# Recognizing a strand edge and its neighboring helix on a TGS domain protein

A site that combines strand, helix and loop poses a mixed chemical problem. A binder must pair with exposed backbone, cover nonpolar patches and accommodate charged side chains, repaying each polar group for the water it loses. The target here was such a surface on a bacterial TGS domain-containing protein, and the binder was a 118-residue nanobody.

Target sequence: MSIRVKWFPTLVKRTHSKQPETTVEWREGLTPLAIFTGEGFSEVDAEAVMVVVNDQQASMATPLTDGDRVEFLVSIQGG

Starting nanobody: QVQLQESGGGLVQPGGSLRLSCAASGSTSSINGMGWYRQVPGKERELVATIYSNGVTVFADSARGRFTISRGNAKNTVYLQMNNLKPEDTAVYYCWSTLFREPDAGTWGQGTQVTVSS

The two are predicted to dock like this:
């Protein structure tokens, strides 16, 4: 099963995939941080990024469940 | 510098399966992800699947459910298992790699032809 991922436009340009929406294979233990760093971002970059899971703000460390929807957005308070 | 070598393409009947392999050599420690794109003549290359060094896999919607991407034990080889192949899967399949610090600097293989025809 899969995770649907959306990237805010300014973030898309910095990803390896360059795709505004992607499907990621779910596995036990998968987190938004793993998806984020897989696309080439650092953990420091995560301080400027807000993650939303199933339309609710979540932590980069939140364990994902099969079928979740994840969005990465730019934080106004980012460093 | 990274070099990529694809293998495993060929002719197969609809409903059949193929397994593509891509081996990376050279400066492989800088590789973050490896994956596959495909190109039909006259069209742009399109993503099929990518696996990143942390194990995250990304698929195009057209490939999900039929294709599986995996990495070899040494992590310098990736495999694309393609099942239930259809004529629209006919294309040149290119191995592709990305670098940790250069998101726009990737390396392409020379391509391997996959033909699905009855």
């Amino acid at each position: 099963m899969s995770i649907r991922v959306k990237w805010f436009p300014t973030l898309v340009k910095r990803t390896h995939s360059k795709q505004p929406e992607t499907t990621v294979e779910w596995r036990e233990g998968l987190t938004p941080l793993a998806i984020f760093t897989g696309e080439g971002f650092s953990e420091v970059d995560a301080e400027a990024v807000m993650v939303v899971v199933n339309d609710q703000q979540a932590s980069m460390a939140t364990p994902l469940t099969d079928g979740d929807r994840v969005e990465f957005l730019v934080s106004i308070q980012g460093g | 510098q990274v070099q990529l070598q694809e293998s495993g393409g060929g002719l197969v009947q609809p409903g059949g399966s193929l397994r593509l392999s891509c081996a990376a050599s050279g400066s492989t420690s800088s590789i973050n992800g490896m994956g596959w794109y495909r190109q039909v003549p006259g069209k742009e290359r399109e993503l099929v699947a990518t696996i990143y060094s942390n194990g995250v896999t990304v698929f195009a919607d057209s490939a999900r459910g039929r294709f599986t991407i995996s990495r070899g034990n040494a992590k310098n080889t990736v495999y694309l298992q393609m099942n239930n192949l259809k004529p629209e899967d006919t294309a040149v399949y290119y191995c592709w790699s990305t670098l940790f610090r250069e998101p726009d600097a990737g390396t392409w293989g020379q391509g391997t032809q996959v033909t699905v025809s009855s």

All structures and effects on binding came from computation, not from experiment. Residues are numbered sequentially along each chain, not by an antibody scheme.

In the starting model, the nanobody's second complementarity-determining region (CDR2) paired with the target strand at Thr23 and Glu25 and lay against the helix spanning Ala34 to Glu39. CDR1 and CDR3 met the target loop at His16. Each candidate carried one swap in the parent sequence, meaning the best design up to that point.

## 1. T98Y

With T98Y in CDR3, the nanobody was predicted to bind about as strongly as its parent, and the swap was not kept. Both threonine and tyrosine rested against target His16. Elsewhere, binder Tyr52 lost its contact with that histidine, and binder Asn54 its backbone hydrogen bond to target Arg27.

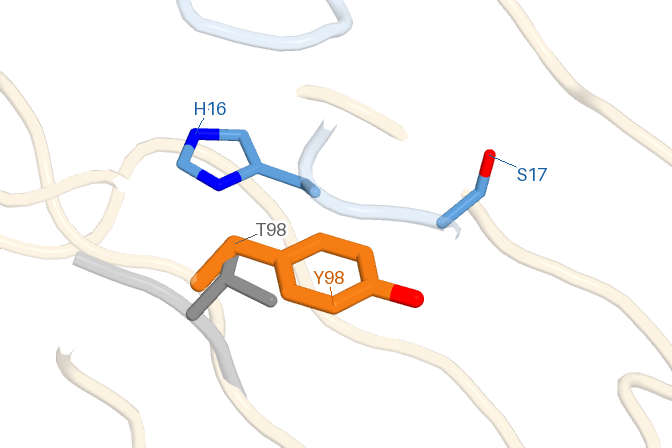
T98Y beside target His16 and Ser17, with the old side chain gray, the new one orange and target residues blue. The close-ups each come from a single predicted structure, whose polar contacts are dashed; the description keeps to bonds found in a majority of the models.

## 2. L99H

By the model's reckoning, the L99H candidate was about as good a binder as the parent sequence, which was retained. Either CDR3 side chain only grazed target His16, so the added polarity probably had little to act on.

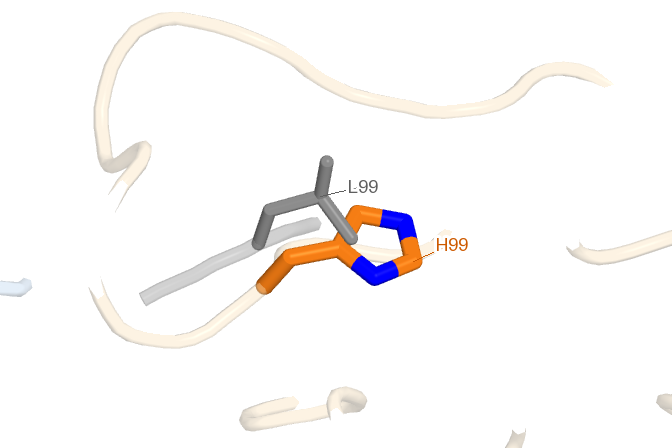
L99H, with no target residue near enough to draw.

## 3. Y52N

Between the parent sequence and the Y52N candidate, the better predicted binder was by far the parent. In CDR2, Tyr52 had lain against target His16, Gly38 and Glu39 and hydrogen-bonded to the glutamate. Asparagine may have been too short to span these residues, although the candidate could not be placed reliably on the target.

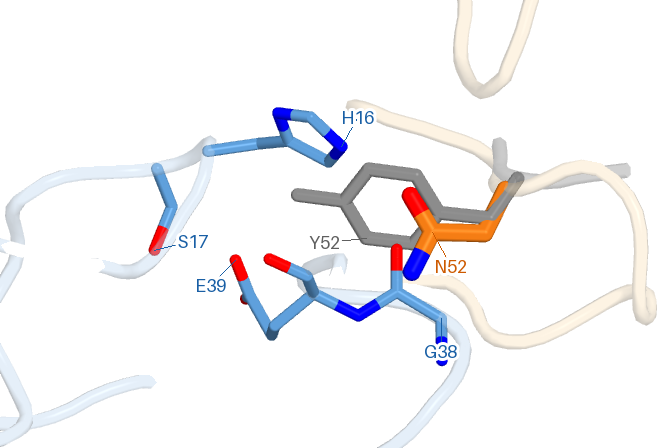
Y52N laid onto the parent's pose, with target His16, Ser17, Gly38 and Glu39.

## 4. V56Y

V56Y greatly weakened predicted binding and was discarded. Val56 of CDR2 had fitted against Ala34 and Ile35 of the target helix. The candidate yielded no dependable binding geometry, so crowding of this nonpolar patch by the larger ring was only a plausible explanation.

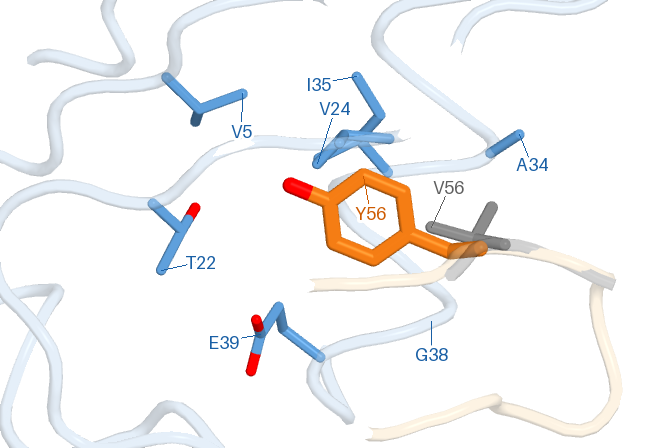
V56Y laid onto the parent's pose, with target Val5, Thr22, Val24, Ala34, Ile35, Gly38 and Glu39.

## 5. S53A

Given S53A, the nanobody was expected to bind much as before, and the parent stood. Neither residue at this CDR2 position held a consistent target contact, suggesting that the hydroxyl contributed little.

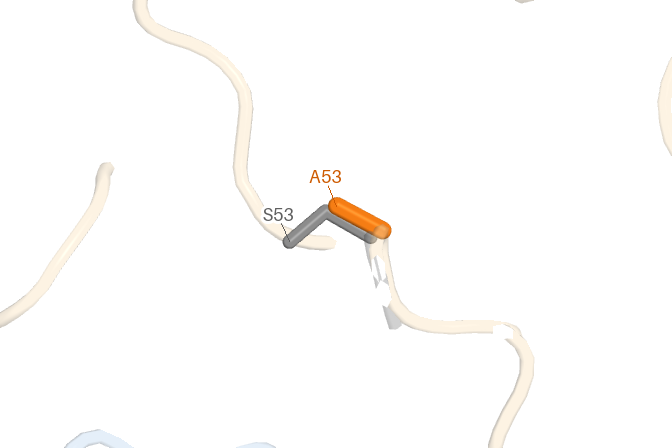
S53A, with no target residue within drawing range.

## 6. V58S

The model judged the V58S candidate a weaker binder than the parent sequence. Val58 of CDR2 had leaned on target Thr22, whereas serine met target Val24. New contacts from binder Val56 to target Val24 and binder Pro103 to target His16 did not compensate. A small hydroxyl side chain probably covered the strand less well than the branched hydrocarbon of valine, which stayed.

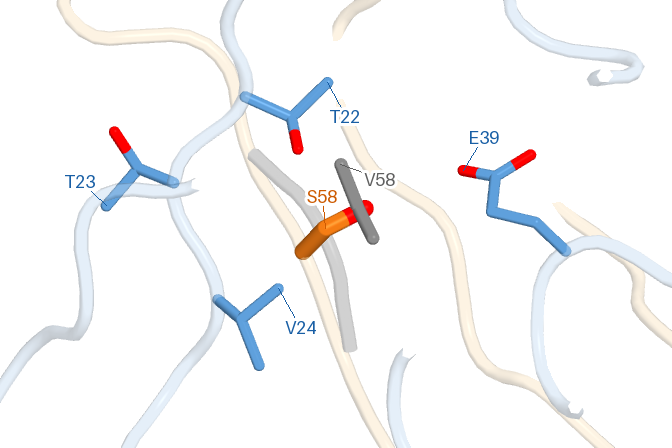
V58S beside target Thr22, Thr23, Val24 and Glu39.

## 7. P103H

Of the parent sequence and the P103H candidate, neither was clearly the better predicted binder, so proline remained. This CDR3 residue had brushed target Arg14, Thr15, His16 and Lys18, while histidine found no lasting partner. Binder Asp104 lost its salt bridge to target Lys18, and binder Gly55 its backbone hydrogen bond to target Arg27, at no evident cost.

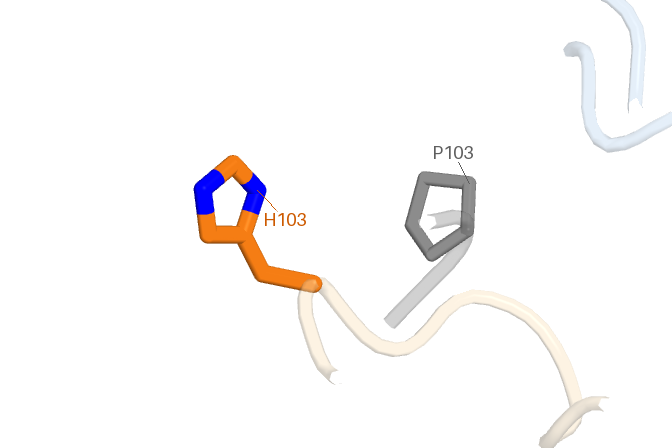
P103H, with the parent laid onto the new pose and no target residue close enough to draw.

## 8. P103T

P103T left computed binding essentially unchanged and was not adopted. Threonine only skimmed target Arg14 and Lys18. The bridge from binder Asp104 to target Lys18 disappeared again, suggesting that it was worth little, as is common for ion pairs competing with water.

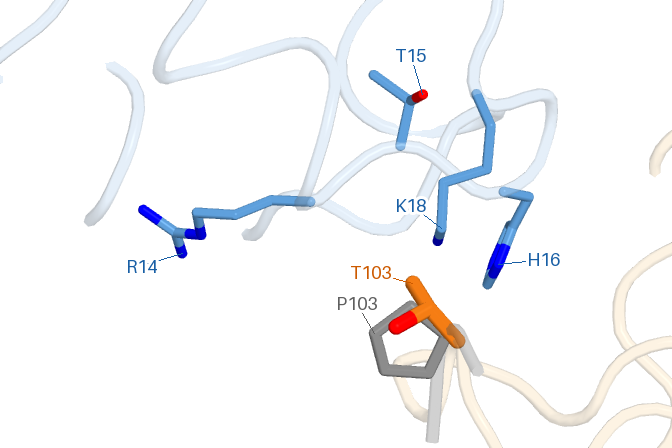
P103T beside target Arg14, Thr15, His16 and Lys18.

## 9. N54F

Carrying N54F, the nanobody was predicted to bind far less strongly, and the swap was dropped. Asn54 of CDR2 had hydrogen-bonded to target Thr37 and the backbone of target Ala34, and through its own backbone to target Arg27. Phenylalanine's bulk and lack of polar groups may both have hurt, but its modelled placement was too uncertain to tell.

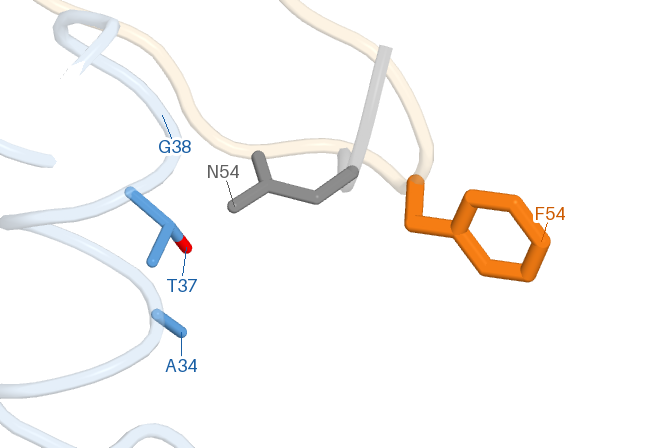
N54F beside target Ala34, Thr37 and Gly38.

## 10. F100R

In the model, the F100R candidate bound about as well as the parent sequence, which was kept. Neither CDR3 side chain engaged the target steadily, so the new positive charge apparently went unused.

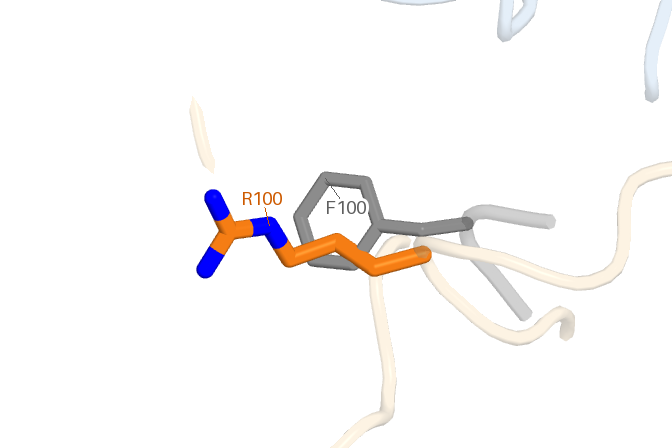
F100R, with no target residue near enough to show.

## 11. T57V

Between the parent sequence and the T57V candidate, the better predicted binder was the candidate, which became the new parent. This CDR2 position kept its backbone pairing with target Glu25, but threonine's additional hydrogen bond to that residue gave way to packing. Valine has nearly the same shape, suits a strand and may have covered the glutamate's methylene groups without the cost of dehydrating a hydroxyl.

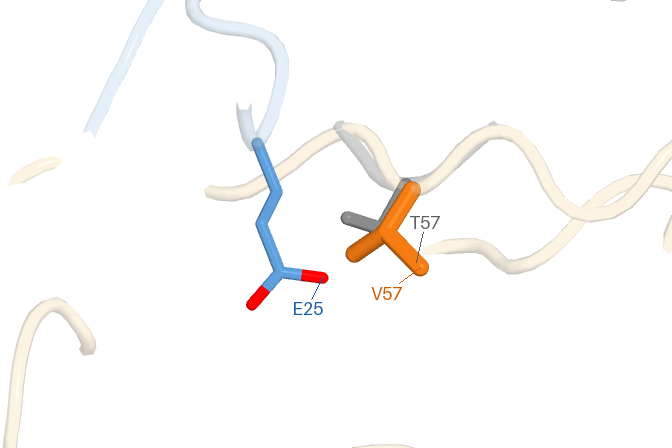
T57V beside target Glu25.

## 12. F59T

F59T weakened modelled binding and was rejected. The ring of CDR2 residue Phe59 had stretched across target Thr23, Val24 and Glu25. Threonine preserved only the backbone hydrogen bond to Thr23, implying that side-chain coverage of the strand mattered in addition to pairing.

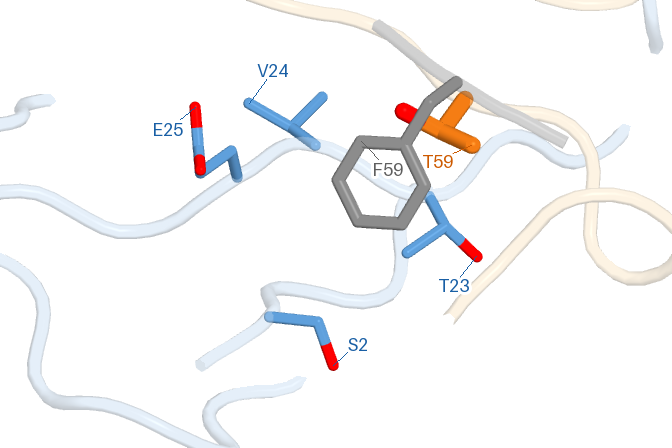
F59T beside target Ser2, Thr23, Val24 and Glu25.

## 13. Y52N

With Y52N, now alongside Val57, the nanobody was expected to bind less strongly than its parent, so tyrosine stayed. Asparagine touched target Gly38 and hydrogen-bonded to its backbone, but lacked tyrosine's contacts with target His16 and Glu39, consistent with insufficient reach. Binder Asp61 also lost its hydrogen bond to target Thr23.

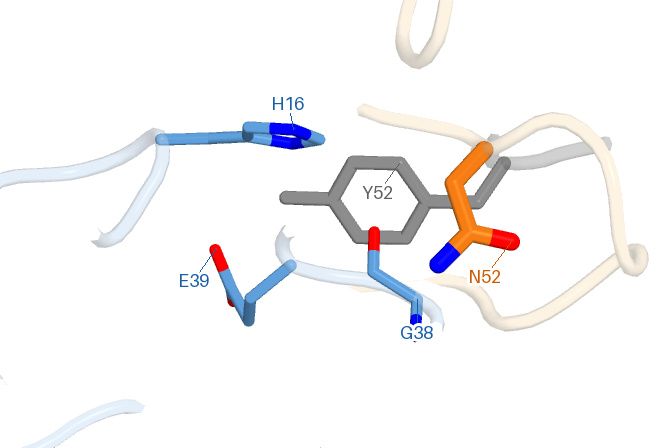
Y52N beside target His16, Gly38 and Glu39.

## 14. T98V

By the model's estimate, the T98V candidate was a stronger binder than the parent sequence, and it was carried forward. In this parent, binder Thr98 both touched and hydrogen-bonded to target His16, whereas valine simply packed there. Since tyrosine had brought no gain earlier, a compact nonpolar group seemed the better partner for the histidine ring.

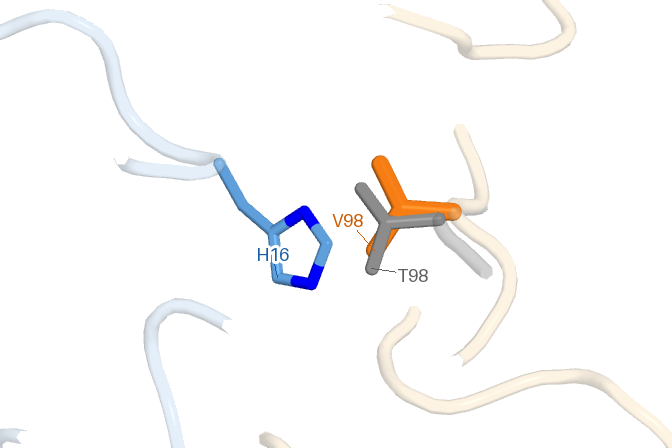
T98V beside target His16.

## 15. R101G

Of the parent sequence and the R101G candidate, neither had a clear predicted advantage, and arginine remained. This CDR3 position made no persistent contact in either form. Binder Val56 gained packing with target Ile35, and binder Arg64 a hydrogen bond to target Ser2, without apparent benefit.

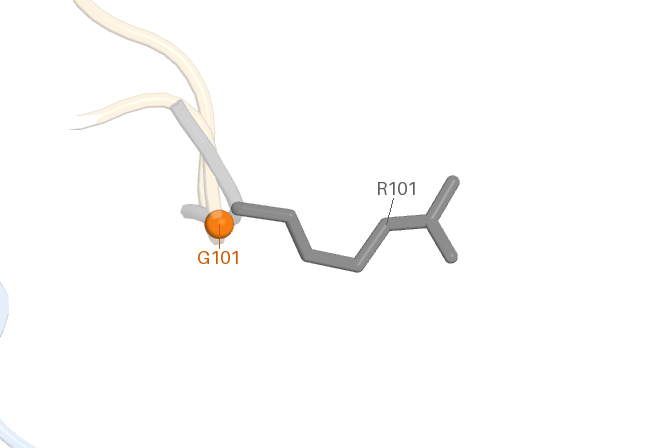
R101G, with no target residue close enough to appear.

## 16. F59Y

F59Y reduced predicted binding and was set aside. Tyrosine kept the backbone bond to target Thr23 but lost phenylalanine's packing against Thr23 and Glu25. New contacts from binder Val56 to target Ile35 and binder Arg64 to target Thr23 did not offset this. The hydroxyl may have displaced the ring, leaving the strand uncovered much as threonine had.

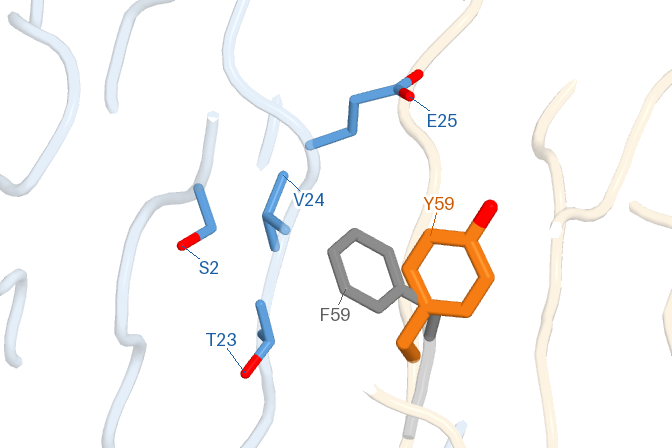
F59Y beside target Ser2, Thr23, Val24 and Glu25.

## 17. Y52K

With Y52K, the nanobody was predicted to bind more strongly, and the swap was kept. Like tyrosine, lysine lay against target His16 and Gly38, but it also hydrogen-bonded to His16 and formed a salt bridge with target Glu39. It apparently supplied the reach that asparagine lacked, together with a complementary charge. Binder Asn32 also gained packing with target His16, and binder Arg64 a hydrogen bond to target Ser2.

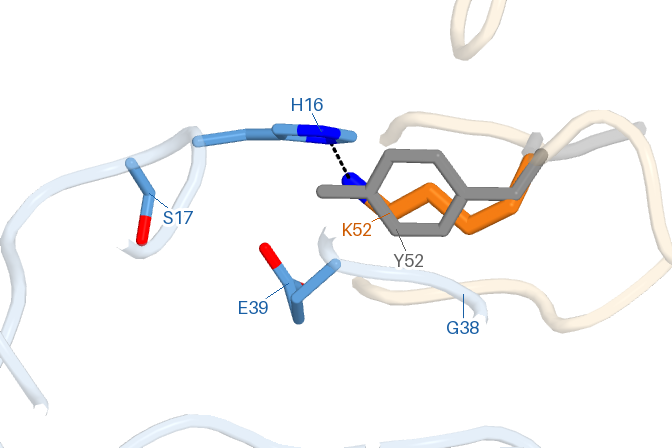
Y52K beside target His16, Ser17, Gly38 and Glu39.

## The resulting design

The best design combined T57V, T98V and Y52K. It was predicted to bind far better than the starting nanobody, with a confidently modelled interface.

Final sequence: QVQLQESGGGLVQPGGSLRLSCAASGSTSSINGMGWYRQVPGKERELVATIKSNGVVVFADSARGRFTISRGNAKNTVYLQMNNLKPEDTAVYYCWSVLFREPDAGTWGQGTQVTVSS

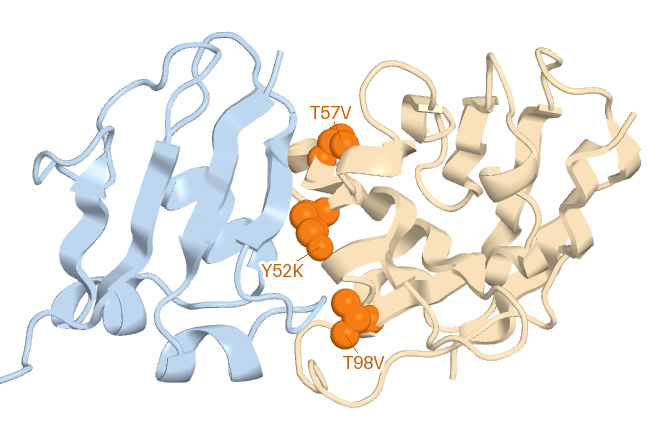
The final complex, with the target pale blue, the binder pale orange and side chains that differ from the start as orange spheres.

## What this target wants

Along the target strand from Thr22 to Glu25, the predictions favored backbone pairing reinforced by nonpolar side chains, supplied by binder Val57, Val58 and Phe59. At the helix, they favored compact Val56 and hydrogen-bonding Asn54 in the binder. Binder position 52 did best with a long, positive side chain reaching both target His16 and Glu39, and position 98 with a small nonpolar one against His16. Binder Asn32, Trp96 and the framework residues Asp61 and Arg64 also made contacts but were never varied.

The predictions argued against bulky rings at binder positions 54 and 56, a short side chain at 52, and hydroxyl-bearing replacements at 58 and 59. Swaps at 53, 99, 100, 101 and 103, where the binder scarcely met the target, offered no computed gain.